Researcher: The target is the ribosomal processing cysteine protease Prp from Peptoniphilus: MTEIVFFSSNNIFLGFEAKGHAYADNDSEEIVCAGISALTQTFYFSLLELLNFDESDIYDKQTDGYLMIRVNRKLADNEKVQLLFNSLKLGLDLIRMQFSENLKIEIQEVQND

The starting nanobody, numbered sequentially, is: QVQLQESGGGLVQPGGSLRLSCAASGLTIINNIVSWYRQAPGKERELVATTAGDNSYLQYADSVKGRFTISRDNAKNTVSLQMNSLKPEDTAVYYCNLYELGPFRFPKYWGQGTQVTVSS

Here is the predicted structure of the unmutated complex.
Amino acid sequence: MTEIVFFSSNNIFLGFEAKGHAYADNDSEEIVCAGISALTQTFYFSLLELLNFDESDIYDKQTDGYLMIRVNRKLADNEKVQLLFNSLKLGLDLIRMQFSENLKIEIQEVQND
Amino acid sequence: QVQLQESGGGLVQPGGSLRLSCAASGLTIINNIVSWYRQAPGKERELVATTAGDNSYLQYADSVKGRFTISRDNAKNTVSLQMNSLKPEDTAVYYCNLYELGPFRFPKYWGQGTQVTVSS
């Protein structure tokens, strides 16, 4: 089971966090893990390669079974950045529709101060 | 342990050429994203060129398009940056950067940098 939480403030996505542990238990977990990795990596590298962000503009934390990516409100409050966040969530929702036992997606409202 | 070592920097006159090389050890470059960045004194670091997917993805900064070519040699585990028609504004420390792609994780590695100076 992978759990993904999107951080939002006043309808602006600011980041996400992904938690997963037992990656190679079965073929379904492997498929879901590959899909999540492709979508989250595409999101991160789109910021760098397509929107010309520097890595110092992006907060990321990566430990065993954990990934967190966050962008400050000023940079996140951008039509192209929000499109990338919504595309990421759409892709994850499409995976969840076929693998509902392997992926949980939530939105958490945060106060940006 | 992953290490990146740049080489090929130096002093060159405007209009000249240099070829930078980045040798990787501790992993293979074939499944990873490799980029060149540069940082001039008093400026922010900027992306110069990226290669991924056995060159199926190539990206260049607008300021270097048509002058610089990134290439990879998977057998030698190296990435090169051919720099032609060099200008004084290309003067910077050039860094090799690698992202190791894997499930849930894409750790990054940096080389120590190599100085390129374009001056008459």
């Amino acid at each position: 089971m992978t759990e993904i939480v999107f951080f939002s403030s006043n309808n602006i996505f600011l980041g996400f966090e992904a938690k997963g542990h037992a990656y190679a238990d079965n073929d379904s977990e492997e498929i879901v893990c590959a899909g999540i990795s492709a979508l989250t990596q595409t999101f991160y590298f789109s910021l760098l390669e397509l929107l010309n962000f520097d890595e110092s503009d992006i907060y990321d934390k990566q430990t065993d079974g954990y990934l967190m990516i966050r962008v400050n409100r000023k940079l996140a409050d951008n039509e192209k950045v929000q499109l990338l966040f919504n595309s990421l969530k759409l892709g994850l929702d499409l995976i969840r529709m076929q693998f509902s036992e392997n992926l949980k997606i939530e939105i958490q409202e945060v106060q940006n101060d | 342990q992953v290490q990146l070592q740049e080489s090929g920097g130096g002093l060159v006159q405007p209009g000249g050429s240099l070829r930078l090389s980045c040798a990787a050890s501790g992993l293979t470059i074939i499944n990873n994203i490799v980029s060149w960045y540069r940082q001039a004194p008093g400026k922010e670091r900027e992306l110069v060129a990226t290669t991924a997917g056995d060159n199926s993805y190539l990206q260049y900064a607008d300021s270097v398009k048509g002058r610089f070519t990134i290439s990879r040699d998977n057998a030698k585990n190296t990435v090169s940056l051919q720099m032609n028609s060099l200008k004084p504004e290309d003067t910077a420390v050039y860094y090799c950067n690698l992202y190791e792609l894997g499930p849930f994780r894409f750790p990054k590695y940096w080389g120590q940098g190599t100085q390129v100076t374009v001056s008459s």

Modeller: All structures and binding effects here are computed predictions, not laboratory measurements.

Researcher: Binder Tyr99 hydrogen-bonds to target Tyr44 and Glu55, Leu101 rests on target Phe45, and Phe106 lies against target Gln41, Tyr44, Gln62 and Leu67. Briefly: p.Tyr99Arg/p.Leu101Ile/p.Phe106Leu, all in CDR3, and binding?

Modeller: The prediction is severely impaired, with no reliable placement. Losing aromatic rings may empty the interface, though no substitution is isolated.

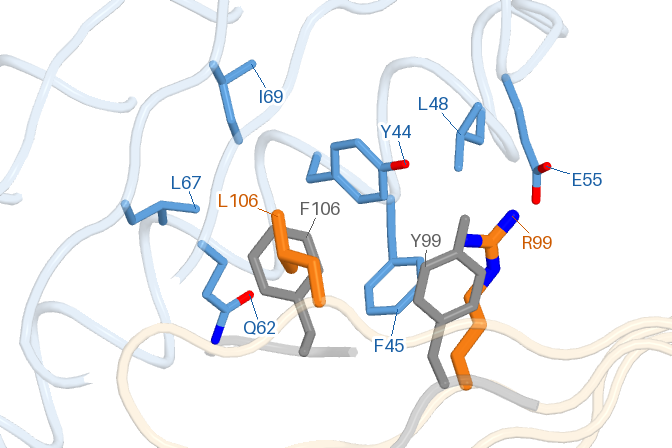
Substitutions p.Phe106Leu/p.Tyr99Arg near target Tyr44, Phe45, Glu55 and Gln62, with old side chains gray, new ones orange and target residues blue. Here and below, any dashes link polar atoms that lie close in one sampled model; a bond that most other predictions lack is treated as absent in the text.

Researcher: CDR3 Arg105 grazes target Gln41, Gln62 and Thr63. Would p.Arg105Gly leave binding unaffected?

Modeller: No, predicted binding drops. Glycine loses Thr63, and the backbone hydrogen bond to target Ser37 shifts from binder Phe104 to Pro103, suggesting a loosened loop.

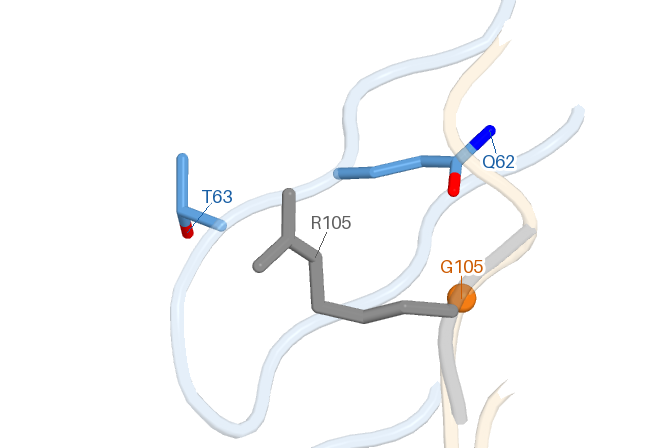
Substitution p.Arg105Gly beside target Gln62 and Thr63.

Researcher: CDR3 Pro107 only brushes target Gln62. How does affinity change with p.Pro107Trp?

Modeller: Predicted affinity falls. Tryptophan adds no real contact, while binder Phe106 shifts from target Gln41 toward Phe45 and Ile69. Proline probably shapes the loop.

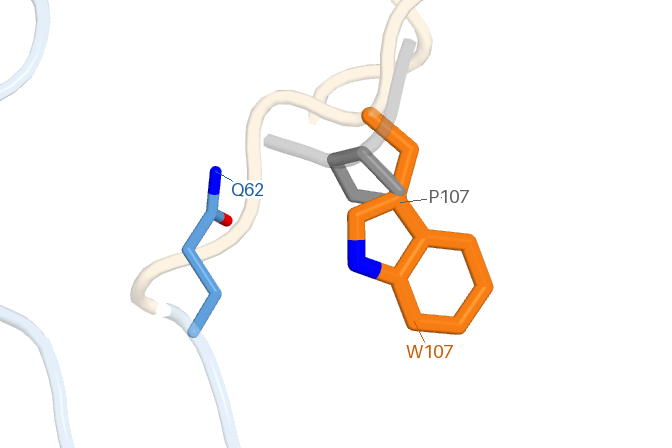
Substitution p.Pro107Trp beside target Gln62.

Researcher: CDR1 Ser35 skims target Glu49, and the backbones of CDR3 Gly102 and Phe106 bond to target Gln41 and Gln62, respectively. Is p.Ser35Arg/p.Gly102Asp/p.Phe106Leu likely to be harmful?

Modeller: Yes, likely very harmful: no dependable complex is predicted. Both combinations containing Leu106 fare badly, but its share is unclear.

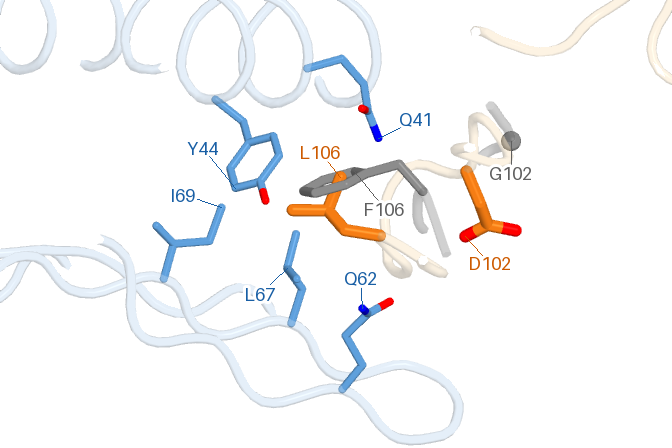
Substitutions p.Phe106Leu/p.Gly102Asp near target Gln41, Tyr44, Gln62 and Leu67.

Researcher: CDR2 Tyr57 leans on target Glu49. In CDR3, Asn97 has no stable partner and Lys108 pairs with target Glu55. Is p.Tyr57Phe/p.Asn97Lys/p.Lys108Arg harmful or helpful?

Modeller: Helpful, the predictions say, and this becomes the parent sequence. Phe57 also reaches target Leu50, Lys97 forms a salt bridge with Glu55, and Arg108 bridges Glu55 and Asp60 while hydrogen-bonding to Tyr44. Binder Arg45 loses its salt bridges, and Tyr99 its bond to target Tyr44. Positive charge plausibly suits this acidic patch, but the three substitutions share the credit.

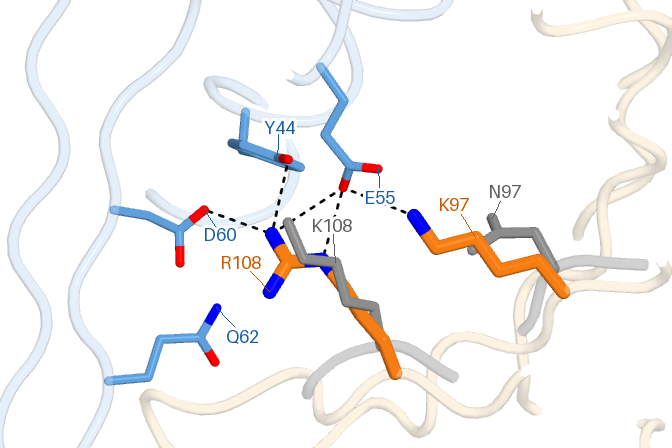
Substitutions p.Lys108Arg/p.Asn97Lys near target Tyr44, Glu55 and Asp60.

Researcher: Binder Lys97 and Tyr99 both engage target Glu55, and Gly102 bonds to target Gln41. What does p.Lys97Arg/p.Tyr99Asp/p.Gly102Asp do to binding?

Modeller: It greatly impairs predicted binding, leaving no trustworthy pose. Aspartate at 99 could repel target Glu55, though the other substitutions may contribute.

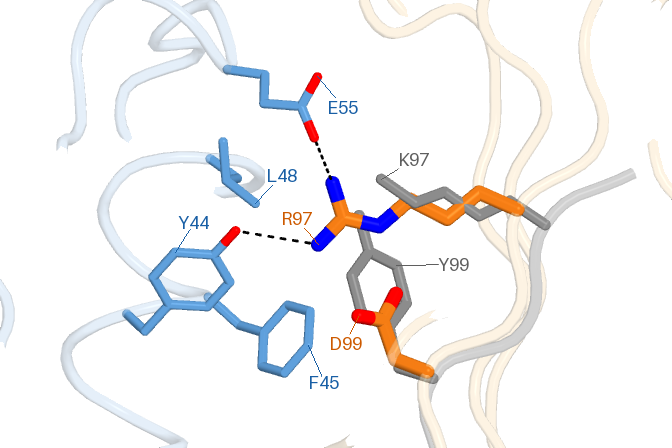
Substitutions p.Tyr99Asp/p.Lys97Arg near target Tyr44, Phe45 and Glu55.

Researcher: Binder Phe57 covers target Glu49 and Leu50, Gly102 bonds to Gln41, and Arg108 holds Tyr44, Glu55 and Asp60. Is it true that p.Phe57Lys/p.Gly102Asn/p.Arg108Ser would leave binding unaffected?

Modeller: No, predicted binding drops sharply, and the placement becomes uncertain. Serine cannot form arginine's salt bridges, which may be part of the cause.

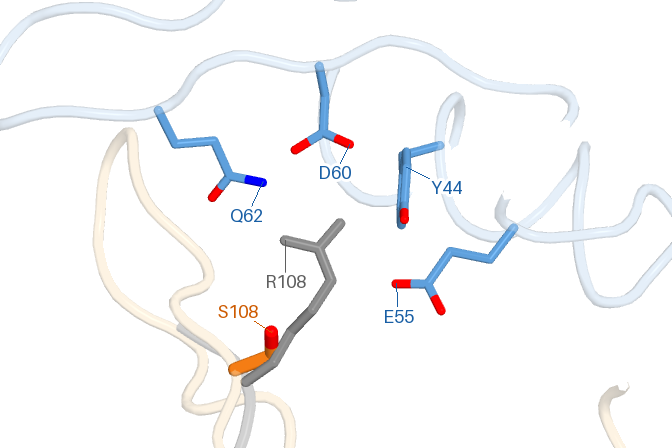
Substitution p.Arg108Ser near target Tyr44, Glu55 and Asp60.

Researcher: Binder Phe57 still covers target Leu50, Leu101 grazes Gln41 and Phe45, and CDR3 Phe104 nestles among target Thr2, Cys33, Ile36 and Gly65. Describe the affinity change from p.Phe57Ile/p.Leu101Gln/p.Phe104Arg.

Modeller: Predicted affinity falls steeply, with no convincing complex. The largely nonpolar site around binder position 104 probably suits a charge poorly, although that substitution is not tested alone.

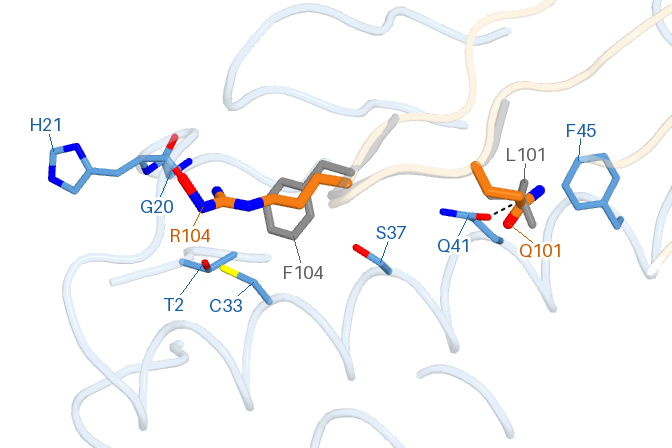
Substitutions p.Phe104Arg/p.Leu101Gln near target Thr2, Cys33, Gln41 and Phe45.

Researcher: CDR2 Thr50 sits against target Glu49 and hydrogen-bonds to it. Is p.Thr50Lys likely to hurt?

Modeller: Yes, badly, in the prediction; the nanobody finds no settled position. Despite its complementary charge, lysine may be too long for a spot that fits a small hydroxyl side chain.

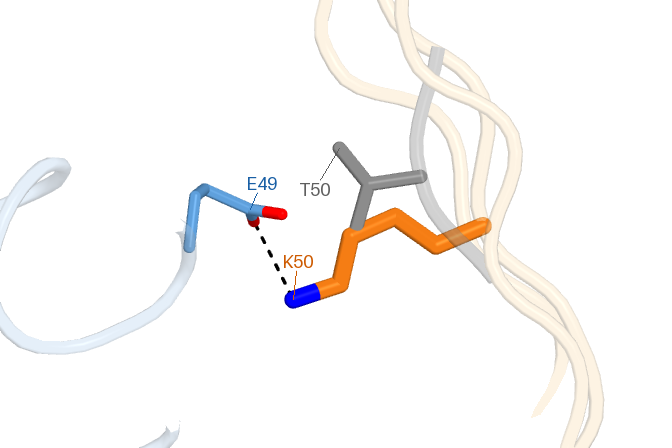
Substitution p.Thr50Lys beside target Glu49.

Researcher: Binder Ser35 skims target Glu49, while Tyr99 and Phe106 both contact target Phe45. Does p.Ser35Ala/p.Tyr99Asn/p.Phe106Arg harm or help?

Modeller: It is predicted to do great harm, with no credible binding mode. Polar replacements for both rings would plausibly leave target Phe45 poorly covered, but their effects are inseparable.

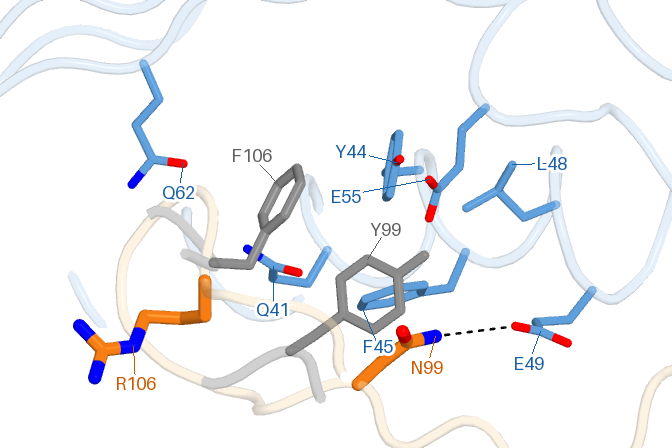
Substitutions p.Phe106Arg/p.Tyr99Asn near target Tyr44, Phe45, Glu55 and Gln62.

Researcher: CDR1 Ile33 also rests on target Phe45. Briefly: p.Ile33Val and binding?

Modeller: Essentially no predicted effect, so the parent sequence stays. Valine keeps the contact, and binder Leu101 replaces Phe106 against that ring. Either branched hydrophobic residue seems adequate.

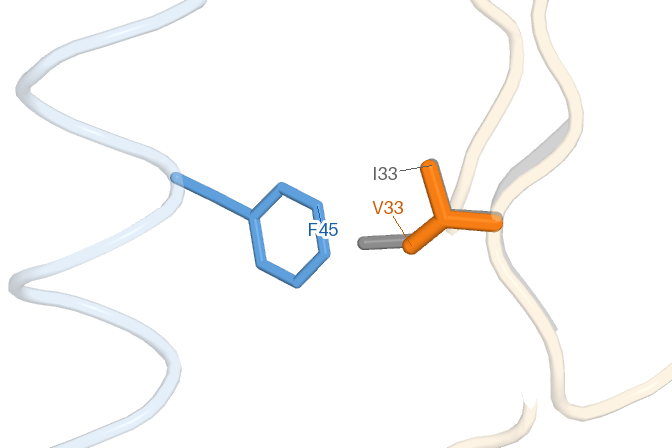
Substitution p.Ile33Val beside target Phe45.

Researcher: Binder Lys97 pairs with target Glu55. Would binding be unchanged by p.Lys97Pro?

Modeller: No, predicted binding collapses, without a reliable pose. Proline removes the charge and may distort the base of CDR3. Since the starting asparagine allows a complex, distortion probably matters.

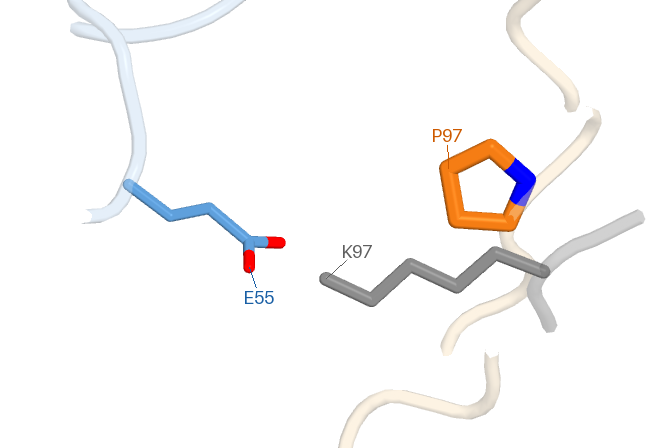
Substitution p.Lys97Pro beside target Glu55.

Researcher: Binder Gly102 bonds to target Gln41 through its backbone. What happens to affinity with p.Gly102Arg?

Modeller: Predicted affinity rises, giving a new parent sequence. The backbone bond persists, binder Phe104 gains target Gly20, and Arg105 settles against target Thr63. The new side chain has no evident partner, so the contacts leave the gain partly unexplained. It may act through loop shape or overall charge.

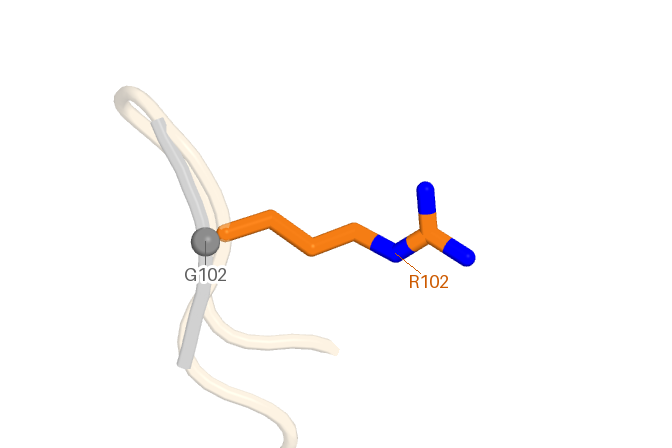
Substitution p.Gly102Arg, with no target residue close enough to be drawn.

Researcher: In this parent sequence, Pro107 still just brushes target Gln62. Is p.Pro107Trp likely to be harmful here?

Modeller: Yes, predicted to be very harmful. Tryptophan makes no lasting contact. Despite gains elsewhere, binder Phe104, Arg105 and Phe106 lose side-chain contact with target Gly20, Thr63 and Gln41, respectively. Again, proline appears to position its neighbours.

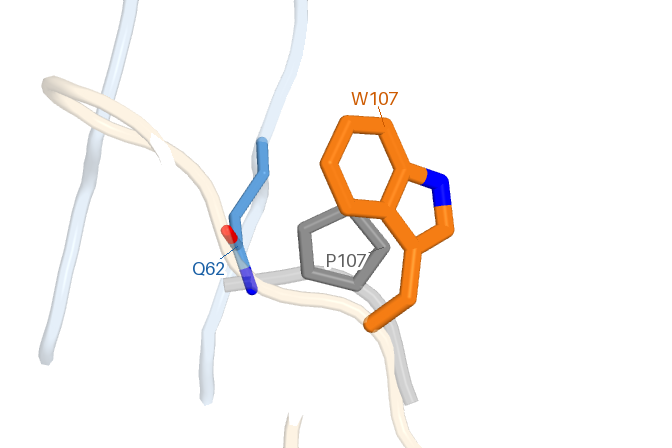
Substitution p.Pro107Trp in the Arg102 design, beside target Gln62.

Researcher: Binder Ile33 touches target Phe45, Phe104 sits by Cys33 and Ile36, and Arg105 now has a salt bridge to target Asp64. Is p.Ile33Val/p.Phe104Tyr/p.Arg105Gly harmful or helpful?

Modeller: Neither, by prediction, and it is not carried forward. Tyr104 hydrogen-bonds to target Thr2 and trades Gly20 for Ala18. Gly105 keeps a backbone bond to target Gln41 but loses Thr63 and Asp64. Given glycine's earlier cost, tyrosine may be compensating, though the parent sequence also differs.

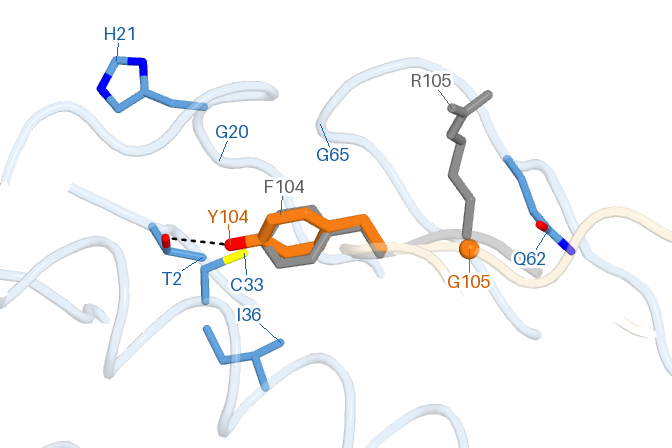
Substitutions p.Phe104Tyr/p.Arg105Gly near target Thr2, Cys33, Ile36 and Gln62.

Researcher: Binder Phe57 lies across target Glu49 and Leu50. How does p.Phe57Met affect binding?

Modeller: It strongly impairs predicted binding. Methionine holds neither contact, although binder Gln59 now leans on target Glu49. A flat ring seems important: tyrosine and phenylalanine both engage here, whereas the designs with lysine, isoleucine or methionine all fare badly.

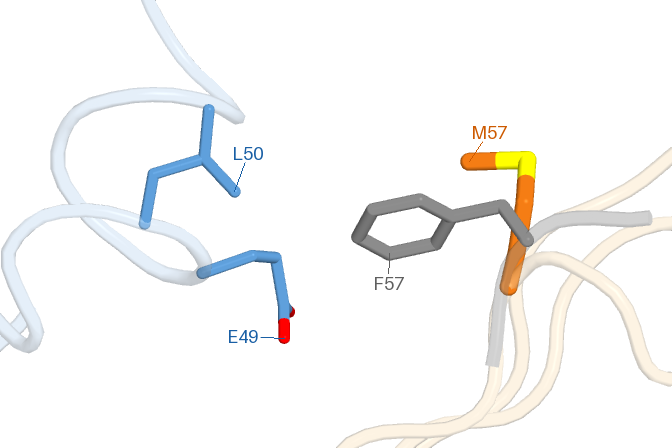
Substitution p.Phe57Met near target Glu49 and Leu50.

Researcher: Which design is best overall?

Modeller: The one carrying p.Tyr57Phe/p.Asn97Lys/p.Gly102Arg/p.Lys108Arg. It is predicted to bind far better than the start, with moderate confidence in the interface: QVQLQESGGGLVQPGGSLRLSCAASGLTIINNIVSWYRQAPGKERELVATTAGDNSFLQYADSVKGRFTISRDNAKNTVSLQMNSLKPEDTAVYYCKLYELRPFRFPRYWGQGTQVTVSS

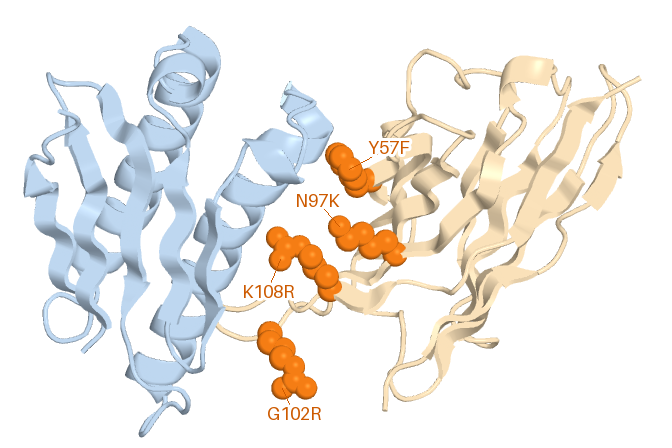
The final complex, with the target pale blue, the binder pale orange and side chains that differ from the start as orange spheres.

Researcher: What does this target want from a binder?

Modeller: The predictions favor aromatic rings at binder position 57 against target Glu49 and Leu50, at 104 beside Cys33 and Ile36, and at 99 and 106 around Phe45. They also favor positive side chains at 97 and 108 facing the acidic patch of target Glu55 and Asp60. Apart from position 57, support for these choices comes mainly from contacts and combined substitutions.

They further favor a small hydrogen-bonding Thr50, isoleucine or valine at 33, arginine at 102 and probably 105, and Pro107, in a CDR3 whose backbone bonds to target Ser37, Gln41 and Gln62. They argue against lysine at 50, proline at 97, tryptophan at 107 and losing the aromatic rings. Added acidic residues in CDR3 also look risky, though they appear only in combinations.